The surface this binder covers combines a helical patch of hydrophobic side chains, edged with acidic ones, and a more polar stretch of loops and short helices. It belongs to DNA polymerase subunit beta from Bacteroidota, and the sequence may be just one domain of that protein. All structures and binding effects here are computed, and none has been measured.

Target sequence: MLTKSSIIESLKLTKPNLSVYGVKKIGLFGSYARNTQLDISDIDILVDLHSDQETFDNLMSIYDILENTFDGYKVEVVTKNGLSKHIGTYILEETVYV

The starting 92-residue minibinder: MSKVEQFLVLIKEFAASGIQSKEAIKELFSLYSGVVKSEDSEDVIKILKIALKYAHQSDLNIYANYAKEQLKVIKNEDVRKALEDFIKEVEQ

In silico complex, binder last:
Amino acid sequence: MLTKSSIIESLKLTKPNLSVYGVKKIGLFGSYARNTQLDISDIDILVDLHSDQETFDNLMSIYDILENTFDGYKVEVVTKNGLSKHIGTYILEETVYV
Amino acid sequence: MSKVEQFLVLIKEFAASGIQSKEAIKELFSLYSGVVKSEDSEDVIKILKIALKYAHQSDLNIYANYAKEQLKVIKNEDVRKALEDFIKEVEQ
Repeated sequence: MLTKSSIIESLKLTKPNLSVYGVKKIGLFGSYARNTQLDISDIDILVDLHSDQETFDNLMSIYDILENTFDGYKVEVVTKNGLSKHIGTYILEETVYV
Repeated sequence: MSKVEQFLVLIKEFAASGIQSKEAIKELFSLYSGVVKSEDSEDVIKILKIALKYAHQSDLNIYANYAKEQLKVIKNEDVRKALEDFIKEVEQ
């Protein structure tokens, strides 16, 4: 089972590959960031994209890279621009950026 | 069922949460881009209004960036106006 620390390290190594698709910042949130994960828990990743690079093709490429990085786990990607103002504060507060 | 009607049904079903699945993003974009490419001004206006009412902000950014690319090739004046107005609404 992956840990918070192992996911953070993998994200650090993967970040340069994501930058070409518009990723400015990337971080972990959710149960893995809180160390409350179960075996079935999704890996919740927050990405901050350059606005003009927030395209369908770039988002799909980001998913492809992250799913390959965390093979065997379900990856959920949330963009910073897609956060609601009600719950977005909680997500931003708990996000561990790499 | 028309593409506009399918988009409305799916966006209401998938856009209720604060997080949208990869599958939902793909299906909604397929419907959205298909309607824009049709250049049917009535359908384009309808789908843009539905998007503004129901879409998550990340979807709106994706749709606006697609609209900017389509403005390079679309000639229909009513469609062009609708896309320009939509982009302004998303980016304000």

From binder helix 2, Lys22, Ile25, Lys26 and Phe29 cover the target's Phe56, Leu59, Met60 and Tyr63. Binder helix 4 meets the polar stretch around target Glu54 and Asn81. Each mutant is made from and compared with the baseline, meaning the best design so far.

The first mutant combines Lys22Ser and Ile25Met. Lys22 lies against target Met60 and Tyr63 and forms a salt bridge with Glu67, while Ile25 rests on target Phe56 and Leu59. Predicted affinity for the pair: severely compromised. No reliable binding pose emerges, and the baseline stays. Serine has neither lysine's reach nor its charge, a plausible cause, although the methionine may contribute.

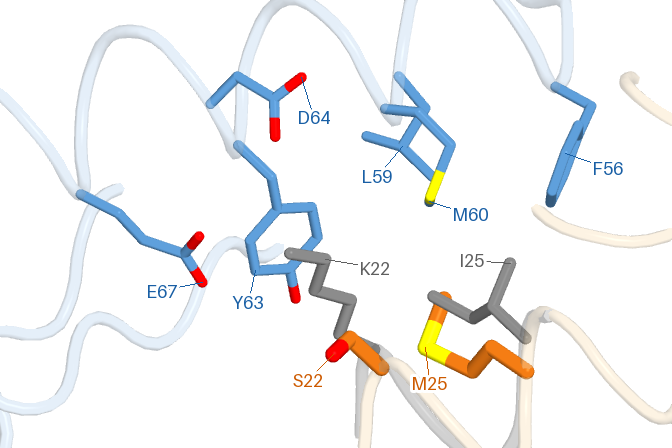
Lys22Ser and Ile25Met overlaid on the earlier pose near target Phe56, Met60 and Glu67, with old side chains gray, new ones orange and target residues blue. In every panel, a dashed line is a polar contact in that particular model; the text goes by what most predictions agree on, which may be fewer bonds.

Next come Ile19Val, Lys22Glu and Asn65His. Ile19, in a loop, grazes target Val78, and Lys22 pairs with target Glu67. Asn65, on helix 4, hydrogen-bonds to the target backbone at Ser51 and Glu54. Here the substitutions sharply lower predicted binding and are dropped. The binder takes a different pose, in which none of the new residues keeps a stable contact. Repulsion between Glu22 and target Glu67 is one likely factor.

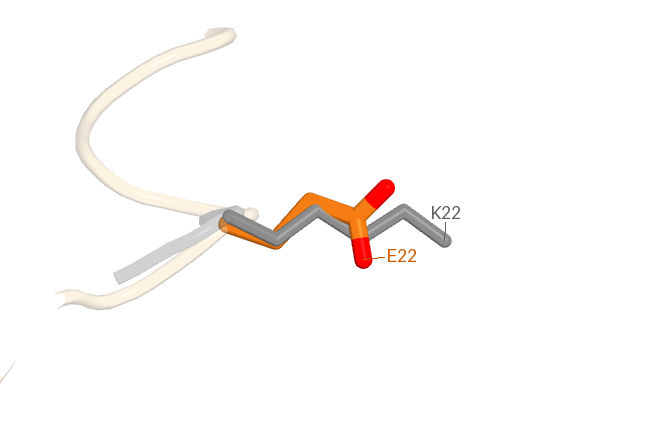
Lys22Glu, with the old binder overlaid on the new pose and no target residue near enough to draw.

Lys22His and Phe29Leu change the same lysine and the helix 2 ring that sits against target Phe56. Consider this pair, which is expected to worsen binding greatly. The mutant cannot be placed on the target with confidence and is set aside. Histidine is short and mostly neutral, and leucine offers less surface than phenylalanine, so either could loosen helix 2's hold.

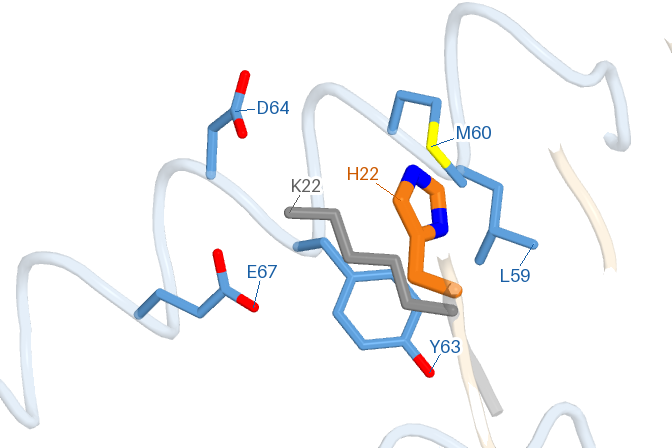
Lys22His overlaid on the earlier pose, beside target Met60, Tyr63 and Glu67.

Lys22Val comes with Ile62Leu, which alters a helix 4 residue lying against target Glu54, Thr55 and Phe56. The affinity prediction for these two: heavily compromised. The pose is uncertain, and neither is kept. Valine is hydrophobic, but probably too short to replace lysine's chain across target Met60 and Tyr63, and it cannot form a salt bridge.

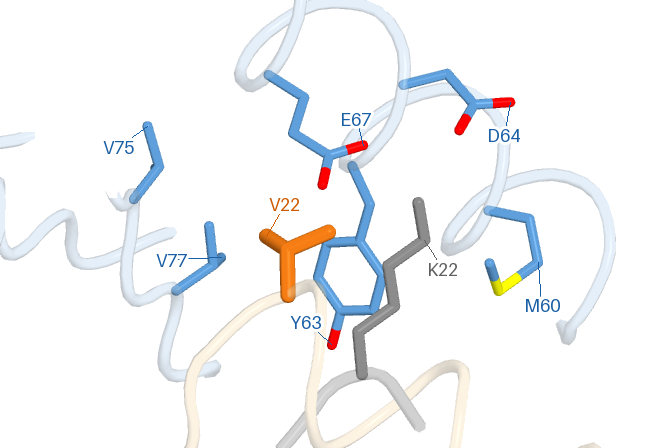
Lys22Val with target Met60, Tyr63, Asp64 and Glu67.

Another mutant carries Lys22Phe, Ser58His and Asn65Leu. Besides the salt-bridging lysine and backbone-binding asparagine, it replaces a helix 4 serine that brushes target Glu54, Thr79, Asn81 and Gly82. Here modelled binding falls steeply, so the baseline stands. There is no dependable pose to inspect, but phenylalanine and leucine side chains cannot supply the old polar interactions, which may explain the loss.

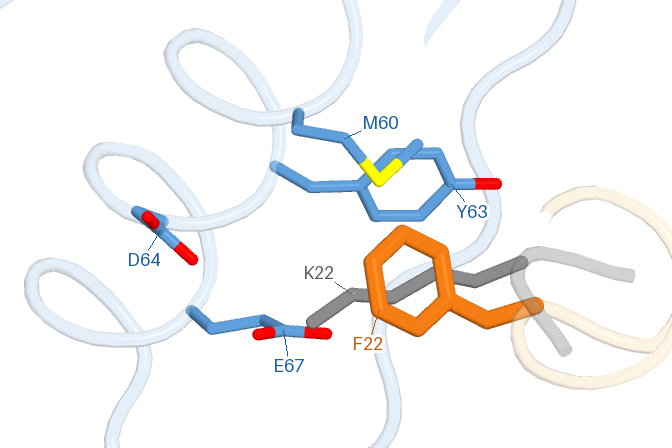
Lys22Phe overlaid on the earlier pose, near target Met60, Tyr63 and Glu67.

On helix 4, Asn61 hydrogen-bonds to target Glu54, and Ile62 touches target Glu54 through Phe56. Consider Asn61Tyr with Ile62Leu, which worsens predicted binding and is not kept. Tyr61 contacts target Glu54 and Asn81 without the hydrogen bond, and Leu62 trades target Phe56 for Leu59. Binder Gln57 gains contact with target Gly82, but the added packing apparently does not repay the losses. Even isomers such as leucine and isoleucine put their bulk in different places.

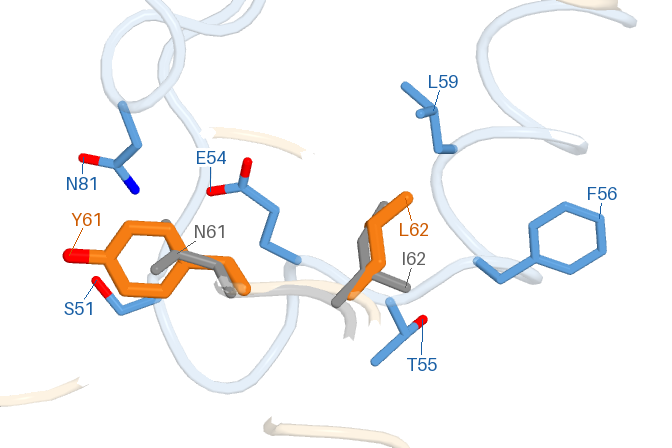
Asn61Tyr and Ile62Leu among target Glu54, Phe56, Leu59 and Asn81.

Ile19Leu, Lys26Ile and Asn61Lys arrive together. Ile19 skims target Val78, Lys26 leans on target Phe56 and Met60, and Asn61 bonds to target Glu54. Predicted affinity for this set: essentially unaltered, so the baseline remains. Leu19 settles against target Val78 and Ile87, Ile26 keeps the lysine's partners, and Lys61 hydrogen-bonds to target Ser51 while touching Glu54 and Asn81. Position 26 may mainly need a hydrocarbon surface, though gains and losses could also be cancelling.

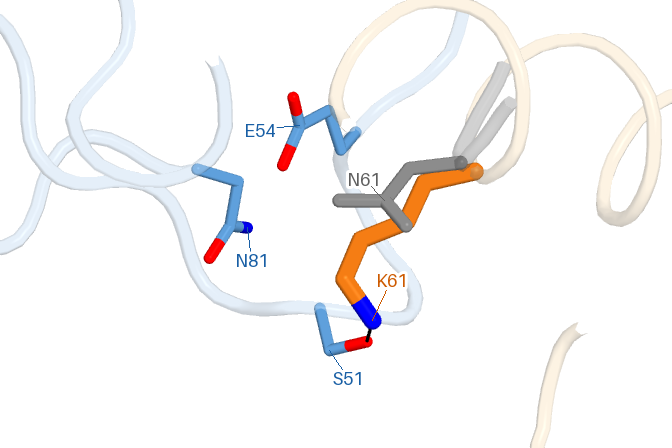
Asn61Lys with target Ser51, Glu54 and Asn81.

Ile19Gln and Tyr32Phe change the loop residue near target Val78 and a helix 2 residue with no stable target contact. Here the pair raises predicted binding greatly and becomes the baseline. Neither new side chain holds on to the target. Instead, binder Gln20 now lies against target Val78 and hydrogen-bonds to the side chain and backbone of Thr79. The loop may have settled differently, but any such effect is indirect and cannot be assigned to either substitution alone.

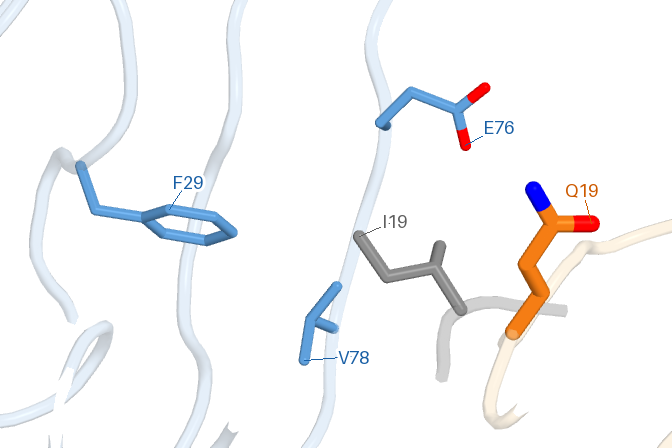
Ile19Gln with the target's Phe29, Glu76 and Val78.

In this baseline, Gln20 hydrogen-bonds to target Thr79 and Gly82, Ser58 to target Glu54, Thr79 and Asn81, and Asn61 to target Glu54. Consider Gln20Asn, Ser58Tyr and Asn61Ser, which together worsen computed binding badly and are discarded. Asn20 only grazes target Glu76, while Tyr58 and Ser61 touch the target without hydrogen bonds. Binder Lys22, His56 and Gln57 also lose contacts. The polar network seems to depend on side chains of the appropriate length.

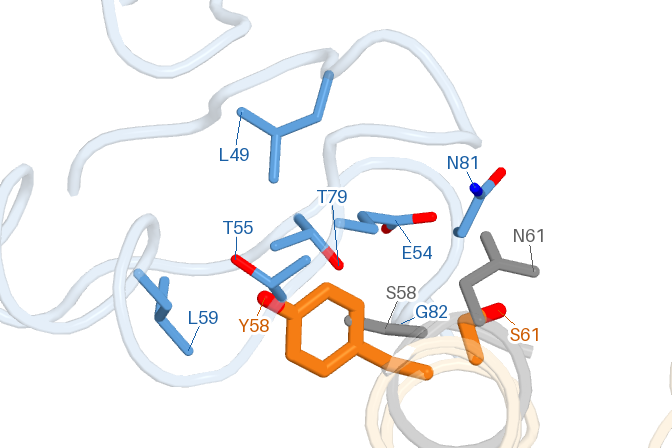
Ser58Tyr and Asn61Ser near target Glu54, Leu59, Thr79 and Asn81.

Gln20Leu and Ser58Lys again replace the residues bonded to target Thr79. Expected affinity for this combination: strongly compromised, leaving the baseline in place. Leu20 has no lasting contact, and Lys58 rests on target Thr79 and Gly82 without serine's hydrogen bonds. Binder Lys22, His56 and Gln57 lose the same contacts as before, which suggests that a large residue at 58 may push the surfaces apart.

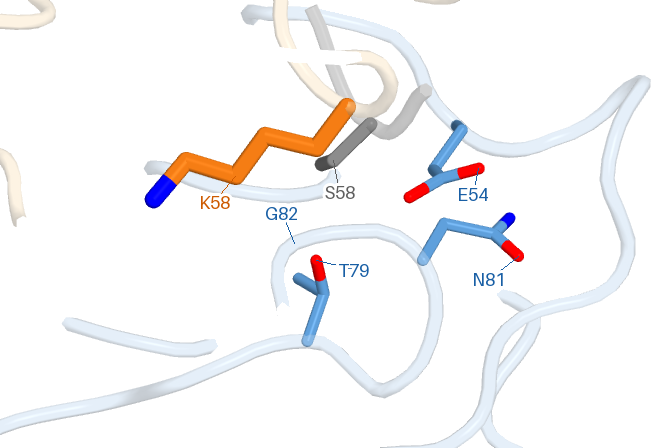
Ser58Lys with target Glu54, Thr79, Asn81 and Gly82.

Ile25Val shortens the side chain on target Phe56 and Leu59, and Gln57Arg changes the helix 4 residue on target Asn81. Here the two lower predicted binding and are not carried forward. Both keep their partners, and Arg57 adds a backbone hydrogen bond with Asn81. However, binder Lys22 loses target Met60, and Gln20 loses target Val78 and its bond to Gly82. A small shift in how the binder sits could be responsible.

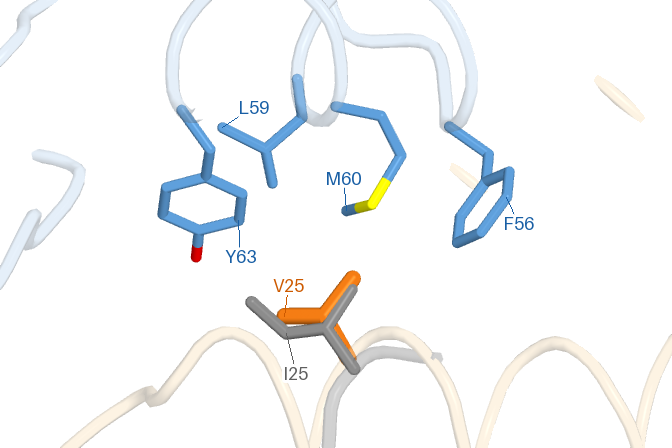
Ile25Val against target Phe56, Leu59, Met60 and Tyr63.

Binder His56 sits in a loop against target Gly82, while the binder's Leu8 (helix 1) and Tyr63 (helix 4) have no regular target partner. Consider Leu8Glu, His56Asn and Tyr63Phe, which together improve predicted binding and form the new baseline. Asn56 still touches target Gly82, the other two remain out of contact, and binder Gln20 actually loses its interactions with target Val78 and Thr79. The contacts do not explain this gain.

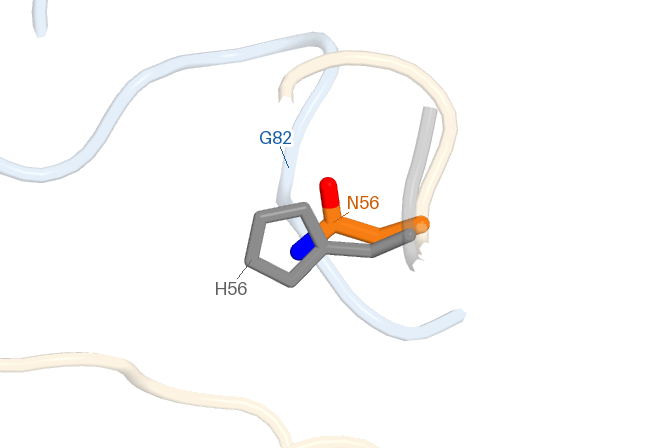
His56Asn beside target Gly82.

Lys22Arg and Asn56Tyr alter the residues that meet target Glu67 and Gly82, respectively. Modelled affinity for the pair: severely compromised, so neither is retained. Arg22 keeps lysine's partners and adds a salt bridge to target Asp64, and Tyr56 adds contact with target Ser84. Yet binder Ser58 loses its hydrogen bond to target Glu54, and Asn65 loses contact with target Asp52. The larger side chains may gain local contacts at the cost of unseating helix 4.

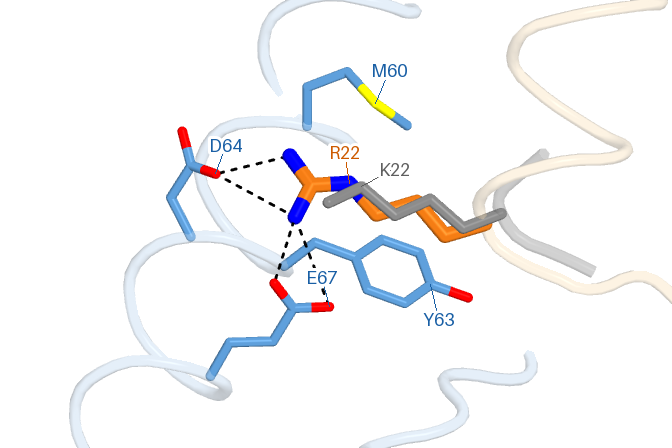
Lys22Arg with target Met60, Tyr63, Asp64 and Glu67.

Next are Gly18Leu, Lys26Met and Ile62Met. Loop residue Gly18 lightly touches target Gly82 and Ser84, Lys26 covers target Phe56 and Met60, and Ile62 spans target Glu54 through Phe56. Here computed binding drops, and the baseline holds. Leu18 reaches target Ile87, Gln19 gains target Val78, and Met26 keeps the old contacts. Met62 retains a backbone hydrogen bond with target Glu54 but no longer packs against it. That poorer fit, or the loss of glycine's flexibility, may be the cause.

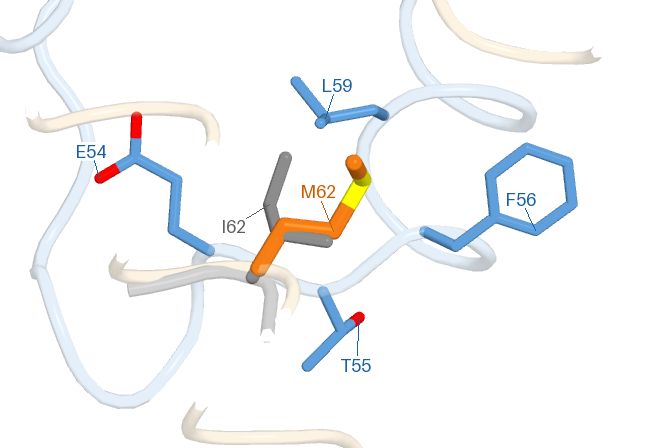
Ile62Met with target Glu54, Thr55, Phe56 and Leu59.

Loop residues Gln19 and Ser21 make glancing contact with target Ile87 and Tyr63, respectively, while Ile62 lies against target Glu54 through Phe56. Consider Gln19Tyr, Ser21Asp and Ile62Ser, which are predicted to worsen binding greatly and are dropped. No trustworthy pose results. Serine removes much of the hydrophobic bulk at 62, a reasonable suspect, although the loop substitutions cannot be excluded.

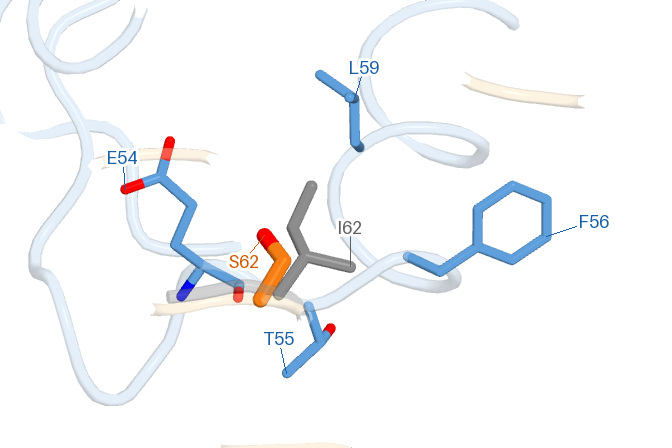
Ile62Ser overlaid on the earlier pose, near target Glu54, Thr55 and Phe56.

Asn61Asp and Asn65Glu replace the amides that bond to target Glu54 and the backbone of Ser51 and Glu54. Predicted affinity for these substitutions: heavily compromised, with the baseline unchanged. Asp61 puts a negative charge beside target Glu54, and Glu65 keeps only its contact with target Thr55. Binder Ser58 and Ile62 lose backbone hydrogen bonds too. Charged carboxylates cannot donate hydrogen bonds as amides do, so lost bonding probably compounds the repulsion.

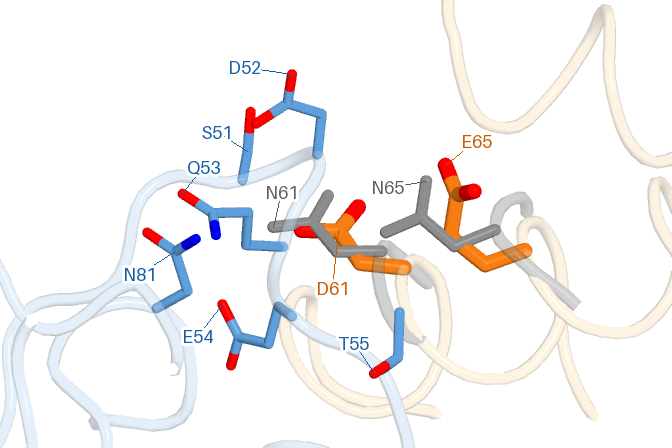
Asn61Asp and Asn65Glu near target Ser51, Asp52, Glu54 and Thr55.

The best design overall carries Leu8Glu, Ile19Gln, Tyr32Phe, His56Asn and Tyr63Phe, and is predicted to bind far better than the start.

Its sequence: MSKVEQFEVLIKEFAASGQQSKEAIKELFSLFSGVVKSEDSEDVIKILKIALKYANQSDLNIFANYAKEQLKVIKNEDVRKALEDFIKEVEQ

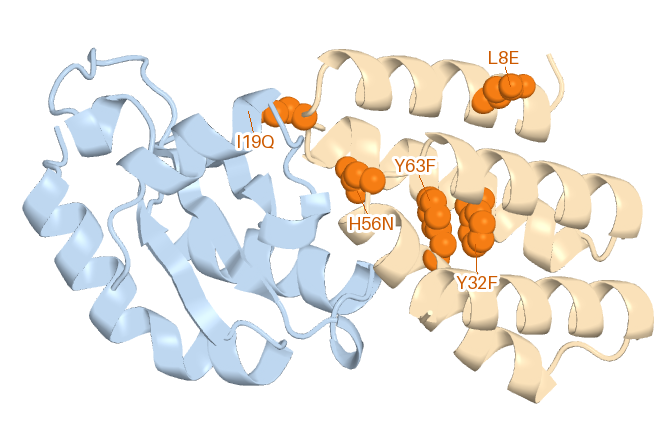
The whole final complex, with the target pale blue, the binder pale orange and side chains that differ from the start as orange spheres.

For this target, the predictions favor a binder whose helix 2 covers the hydrophobic patch with Ile25, Phe29 and a side chain with ample hydrocarbon at 26. They favor lysine at 22, lying across target Met60 and Tyr63 and pairing with Glu67. Every mutant replacing it, even with arginine, fares far worse, though each also carries other substitutions.

On helix 4, they favor a small hydrogen-bonding serine at 58, isoleucine at 62, and neutral donors at Asn61 and Asn65 for target Glu54 and the nearby backbone. Lysine at 61 appears tolerable in one combination. Binder Asn56 and Gln57 complete the edge against target Gly82 and Asn81.

The predictions argue against acidic residues at binder positions 22, 61 and 65, bulk at 58, and judging a substitution by added contacts alone. The computed gains come from combinations at the edge of the interface or away from it, with the central side chains left intact.